# Designing a minibinder against a bacterial TNase-like domain

The target is a bacterial protein with a TNase-like domain. Its binding site spans several strands and adjoining loops, with exposed hydrophobic side chains among charged ones. The binder is a helical miniprotein of 94 residues.

Target sequence: MVQFPPMPHERFFRNATVLQVVDGDTLDVEIDLGWSIWITERLRLEHVNTPEMRGDERDAGRWVTERVQDELPAGTEVVVASLIFDRNGRVRGKFGRTIAHLYRRADGWCLNQFLLDQKLAWETDDNGSLQSPRELALLTGLPAELR

Starting binder: SLKEETIDALEKLIELVDEAAPGEEILANLEKVKKKLGIKEDSKMFQGMMRDAKDYIKLVDAGDDSPPVQAMIYDIVHALILYGKSKFRKLEEQ

This is the structural model for those sequences.
Amino acid sequence: MVQFPPMPHERFFRNATVLQVVDGDTLDVEIDLGWSIWITERLRLEHVNTPEMRGDERDAGRWVTERVQDELPAGTEVVVASLIFDRNGRVRGKFGRTIAHLYRRADGWCLNQFLLDQKLAWETDDNGSLQSPRELALLTGLPAELR
Amino acid sequence: SLKEETIDALEKLIELVDEAAPGEEILANLEKVKKKLGIKEDSKMFQGMMRDAKDYIKLVDAGDDSPPVQAMIYDIVHALILYGKSKFRKLEEQ
């Protein structure tokens, strides 16, 4: 069954460029809105939570951040796919951070899925709730000494 | 607050589009959103956006409710929401 038009519950896609990787699940991007309008935005990756860059998780967080930097260095062309409406047609999260899936434009590689597949991030649901205990031991893609 | 008023105006715009409100009402609400976002009337970039909104309205008035036509107005709504997110985040950082 074809949904029509791109409905409020569907993700919208925008071309963007990576400005920097802030941490494993947070990136700064420049987004092309069309009409020659560009914005800068700090994106939060949907459905993933990576180790924090401070405290007990610091070394793991740095490692994941560097891994993401290796895949998406500054200047990389990406696609931002975000939900901007909630189920009631209202502005999702008001004017908080954009929560998104991020794709590398050249090959369609999805950062969100990469982090989950490589066991470098804990999975979260649509509300941001962890689907597992927050334990580094579960992130088996990390070097053993960091978990 | 201006942020809350802007969100309210965007949500009204979404409602008008979903209800297929008269084009005059959609355009008036778009102008309201534009003003609340601080977009100057002579902005050439947003003039293009408004031209596309008028084209959407002409197509709907002619009976075209096809997916490409509906995408025209939702593309505008999506862009305005992202623009607002960026603007108000930057204001809060200052």

Every structure here, and every gain, loss or lack of change, is estimated by computation rather than measured. Each trial mutates the parent sequence, meaning the best binder so far, and is compared with it.

## Helix 4 and the target's strands

Trial 1 combines F46L, Y83E and S86A. In the binder, F46 has no steady target contact, Y83 rests on target L33 and I37, and S86 touches target I39 and hydrogen-bonds to the backbone of T40. The predicted effect is strongly negative, and no reliable pose emerges. Placing a charge on a hydrophobic patch is a plausible cause, but the mutations cannot be separated.

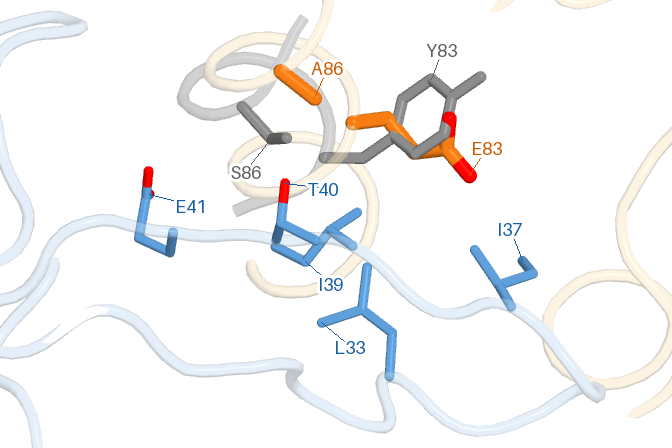
S86A and Y83E overlaid on the parent's pose near target L33, I37, I39 and T40, with old side chains gray, new ones orange and target residues blue. Only one of the repeated predictions is pictured each time, with dashes for its possible hydrogen bonds; only those that persist from model to model count as bonds in the text.

Trial 2 makes H78N. This histidine lies against target F12, R14 and I84 and hydrogen-bonds to R14. The change is predicted to be very harmful, leaving the binder's placement uncertain. Asparagine can still hydrogen-bond, but probably fills this space less well than the ring.

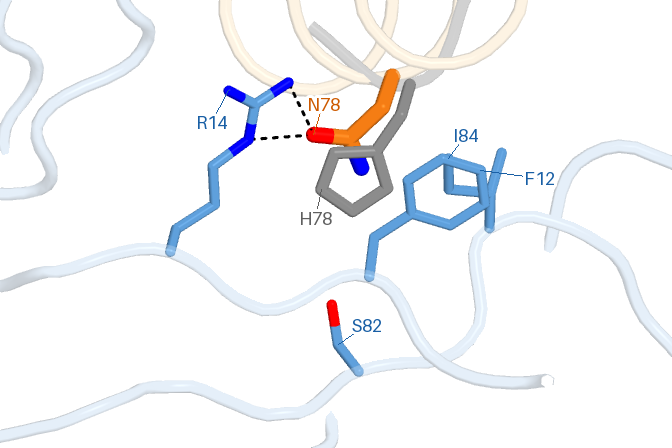
H78N beside target F12, R14, S82 and I84.

In trial 3, Y83M replaces the tyrosine covering target L33 and I37. The modelled interface deteriorates sharply. Methionine keeps I37 but loses L33, although binder M45 gains target W35. Hydrophobicity alone seems insufficient, and a broad ring may be needed to span both residues.

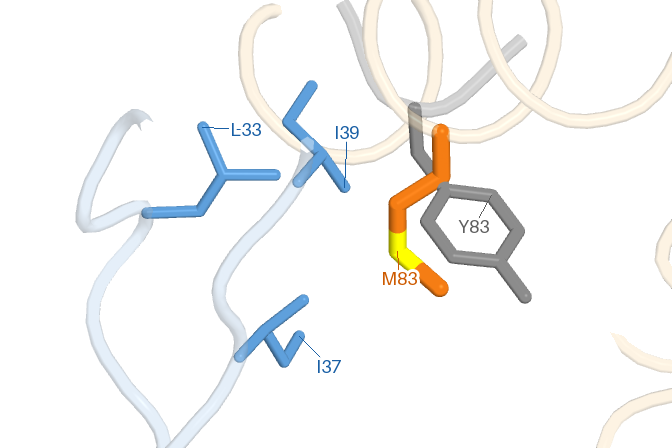
Y83M beside target L33, I37 and I39.

Trial 4 brings I14V, A71L, Y74H and A79F. Binder I14 contacts target F85, A71 grazes target P5, Y74 meets target F12, and A79 sits against target W35. Together they are predicted to be very harmful. V14 keeps its partner, L71 has none, H74 shifts to target M7, and F79 touches target L33, W35 and I37. Crowding at 79 or weaker packing at 74 could be responsible.

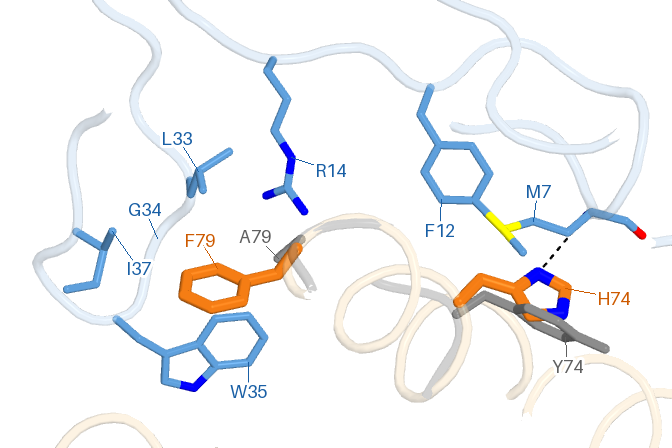
A79F and Y74H with target M7, F12, L33, W35 and I37.

## Helix 1 and the polar contacts of helix 4

Trial 5 tests D18E, at a helix 1 position with no steady target contact. The modelled interface improves, and E18 is carried forward. The longer side chain just brushes target F85, while binder Y74 gains target I84. Glutamate generally suits helices better than aspartate, which may matter more than that faint contact.

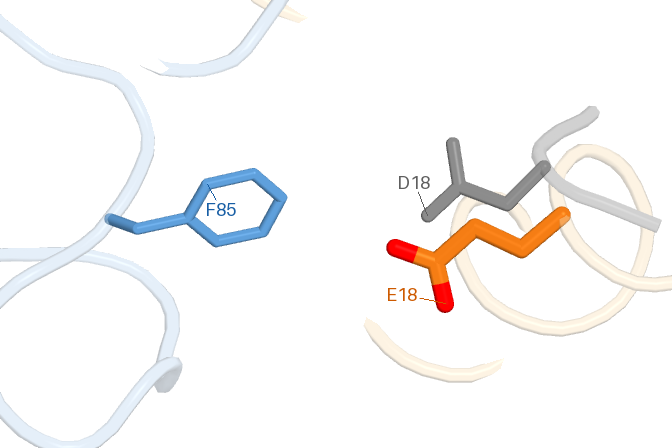
D18E beside target F85.

Trial 6 is D75N. The aspartate touches target P5 and forms a salt bridge and a backbone hydrogen bond with target R14. The predicted effect is strongly negative. N75 keeps the backbone bond and meets target F12, but the salt bridge disappears and binder Y83 loses target L33. In this parent sequence, the new packing apparently fails to offset those losses.

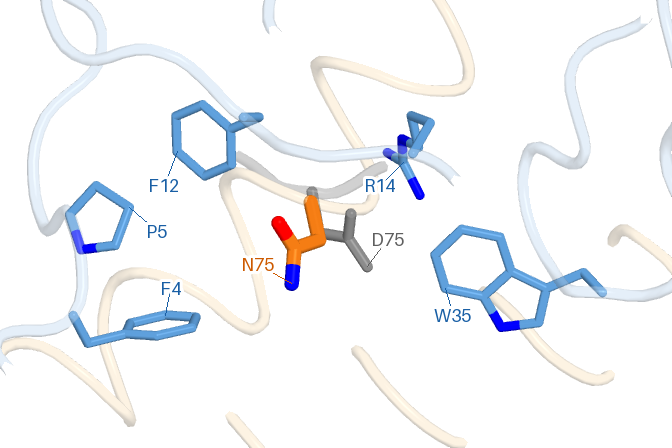
D75N with target P5, F12 and R14.

Trial 7 joins I7E, L10I and S86D. Binder I7 and L10 both lean on target F95, while S86 contacts target I39 and the T40 backbone. The set is predicted to be helpful, and all three enter the parent sequence. E7 lies along target K94 and F95 and hydrogen-bonds to the F95 backbone, I10 keeps F95, and D86 keeps I39 and bonds to T40. The new polar contacts may outweigh losses elsewhere, including binder R89's salt bridge to target E41, though no single mutation can be credited.

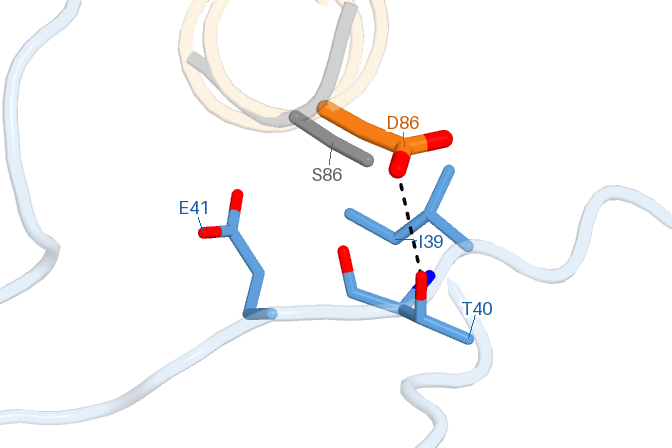
S86D beside target I39, T40 and E41.

## Around target W35 and R14

Trial 8 makes I76E, A79D and K85R. Binder I76 and A79 pack against target W35, and K85 touches target F95 and bonds to the backbone of K94 and G96. The predicted effect is severely negative, with no dependable pose. Two carboxylates beside the tryptophan would probably be costly to bury, though R85 may also contribute.

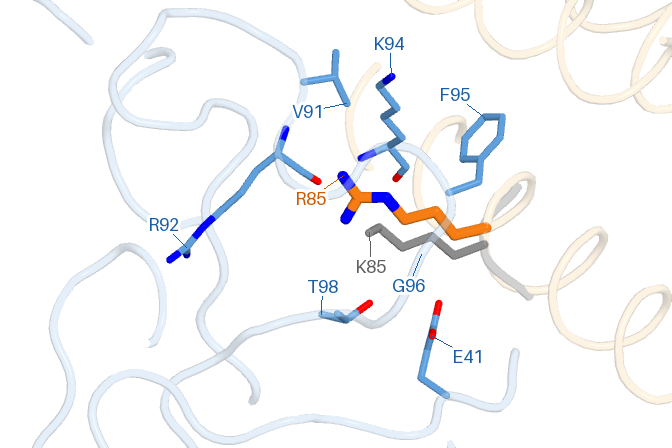
K85R overlaid on the parent's pose near target E41, K94, F95 and G96.

Trial 9 combines E7R, H78F and L82I. Binder E7 contacts target K94 and F95, L82 contacts target L33, and H78 nestles among target F12, R14 and I84, hydrogen-bonding to R14 and S82. The combination is predicted to be very harmful, and the binder finds no convincing position. Phenylalanine cannot make histidine's side-chain hydrogen bonds, and R7 could repel target K94, but neither explanation is tested alone.

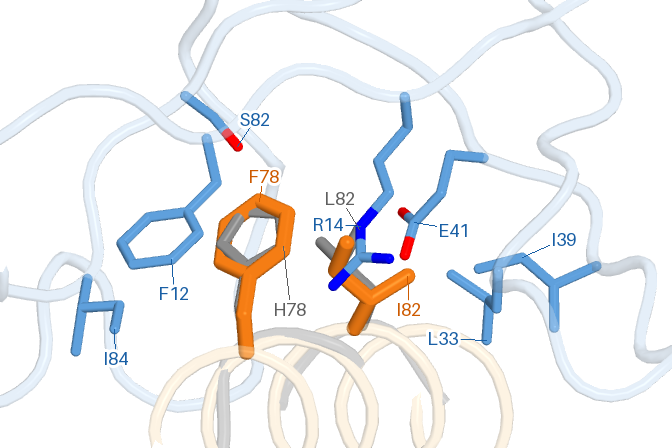
H78F and L82I overlaid on the parent's pose near target F12, R14, L33 and I84.

Trial 10 introduces K34L, K58R, D61E and D75N. The first three positions have no steady target contact, while D75 has its salt bridge and backbone bond to target R14. The modelled interface improves, and all four are kept. N75 retains the backbone bond, adds another hydrogen bond to R14 and touches target F12. Binder M45, Y74 and K85 gain target W35, F85 and G96, respectively.

Given trial 6, D75N evidently depends on context. The other three mutations still lie off the interface and might act through the binder's fold, and the changes inherited from trial 7 could also matter.

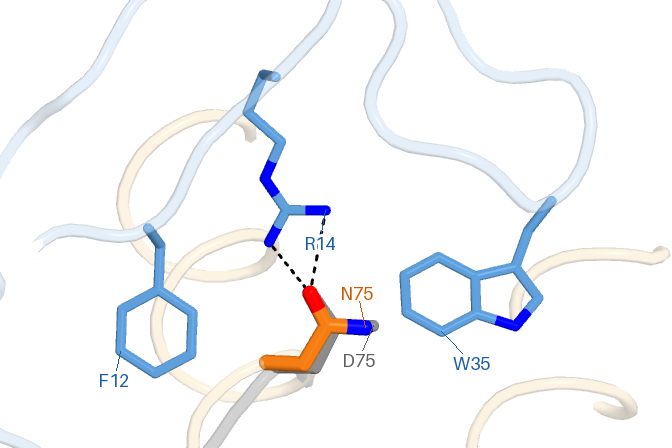
D75N with target F12, R14 and W35.

Trial 11 makes A79D alone, replacing the small side chain against target W35. The modelled interface deteriorates badly. D79 forms a salt bridge with target R14 and touches L33, but leaves W35, and binder D52 loses its hydrogen bond to that tryptophan. Even with another new salt bridge, from binder K85 to target E41, disturbing the snug fit around W35 appears too costly.

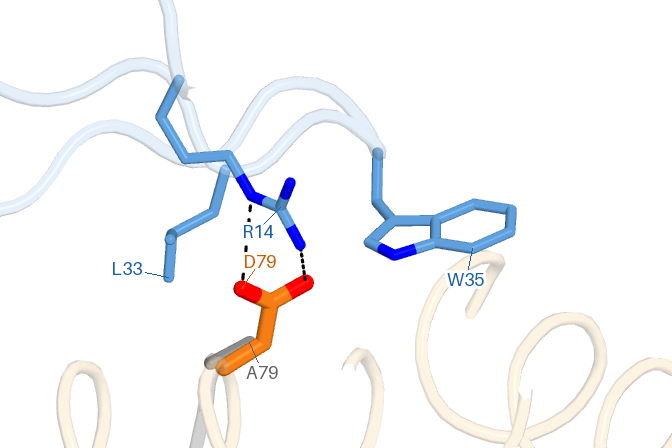
A79D with target R14, L33 and W35.

## The binder's aromatic contacts

In trial 12, Y83Q replaces the ring over target L33 and I37. This is predicted to be very harmful. Glutamine only skims target L33, I37 and I39, and binder N75 loses target F12. As with methionine, a flexible chain seems a poor substitute for a flat aromatic surface.

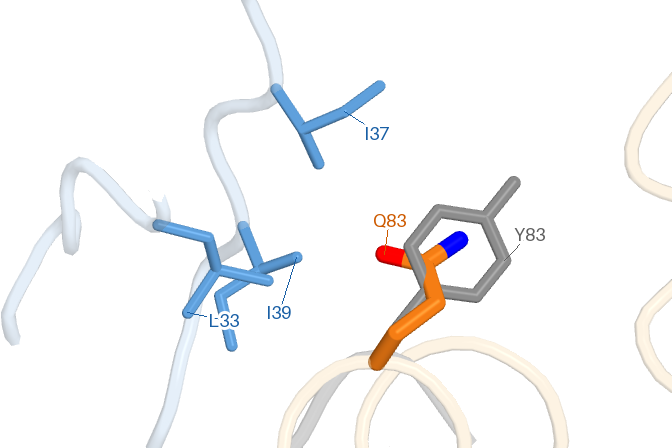
Y83Q beside target L33, I37 and I39.

Trial 13 tries E7Q, I14V, A71V and Y74F. Binder E7 lies on target K94 and F95, I14 meets target F85, and A71 grazes target M7 and F12. Y74 spreads across target M7, P8, F12, I84 and F85. The set is predicted to be harmless, bringing no clear gain, so the parent sequence stays. Q7 loses the hydrogen bond to the F95 backbone, V14 adds target V91, and V71 packs on M7, the one partner F74 gives up. Small gains and losses may cancel.

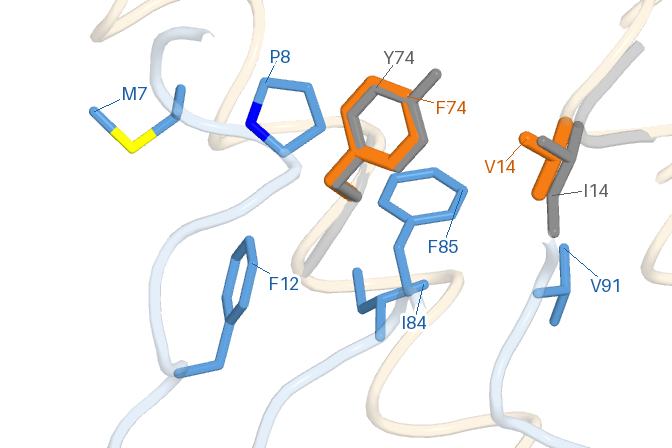
Y74F and I14V with target M7, P8, F12, I84, F85 and V91.

Trial 14 combines T6E, Y74F and Y83E. Binder T6 touches target F95, Y74 covers the patch around target F12 and I84, and Y83 covers target L33 and I37. The predicted effect is strongly negative, and no trustworthy pose results. Since Y74F was tolerated in trial 13, the glutamates are likelier causes, particularly E83, given the other substitutions there.

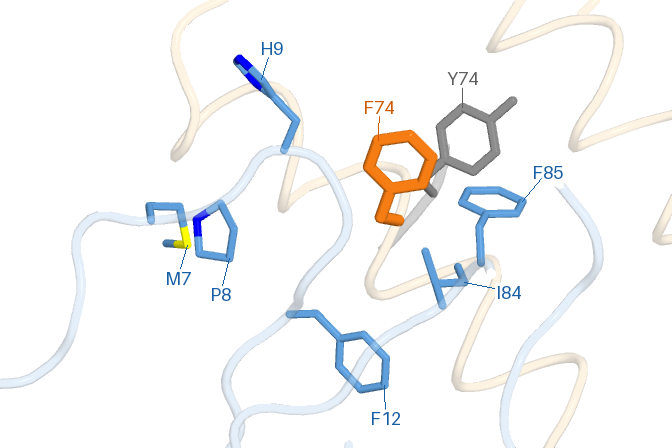
Y74F among target M7, P8, F12, I84 and F85.

Trial 15 makes D8K, H78N, Y83F and K85R. Binder D8 has no steady target contact, H78 occupies its niche among target F12, R14, S82 and I84, and Y83 covers target L33 and I37. K85 lies along target F95 and G96, bonding to T98 and the R97 backbone. The modelled interface deteriorates, though less than with H78N in trial 2, and the mutations are dropped. K8 stays clear of the target, F83 keeps both partners, and R85 adds a salt bridge to target E41. N78 holds F12 and a bond to R14 but loses S82 and I84, making it the leading suspect.

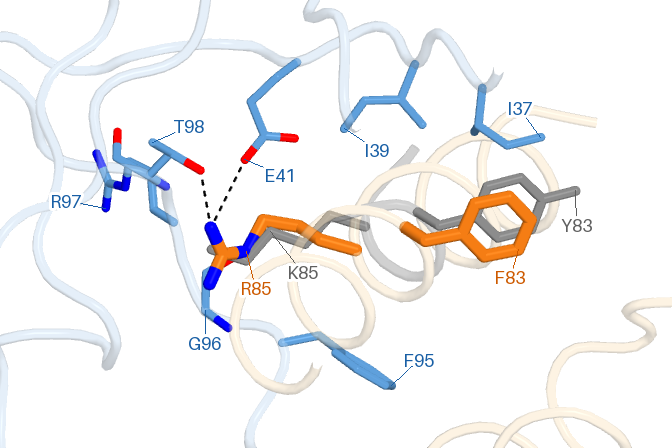
K85R and Y83F with target I37, E41, F95, G96, R97 and T98.

## What this target wants

The best design comes from trial 10 and carries I7E, L10I, D18E, K34L, K58R, D61E, D75N and S86D. Its interface is confidently modelled and predicted to be far better than the starting one.

Final binder: SLKEETEDAIEKLIELVEEAAPGEEILANLEKVLKKLGIKEDSKMFQGMMRDAKDYIRLVEAGDDSPPVQAMIYNIVHALILYGKDKFRKLEEQ

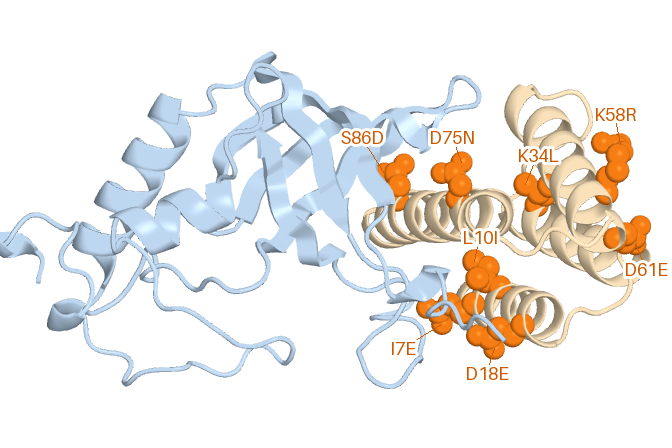
The whole final complex, with the target pale blue, the binder pale orange and side chains that differ from the start as orange spheres.

The predictions favor an interface carried mainly by binder helix 4. Position 78 prefers histidine, which combines ring packing with hydrogen bonds to target R14 and S82. Position 83 prefers an aromatic ring across target L33 and I37, with tyrosine best supported. At 74, tyrosine or phenylalanine suits the patch around target F12 and I84. Alanine at 79 leaves room for target W35, which binder M45, M49 and I76 surround and D52 hydrogen-bonds.

Target F95 is enclosed by binder K3, T6, E7, I10, K85 and F88, so polar residues can fit there, especially those reaching the target's backbone. Binder position 75 favors a hydrogen-bonding partner for target R14, with the choice of aspartate or asparagine depending on the surrounding sequence.

The models argue against replacing H78, removing the ring at 83, or putting a carboxylate, and possibly a bulky side chain, at 79. They also suggest that an added salt bridge is a poor trade when it disturbs hydrophobic packing.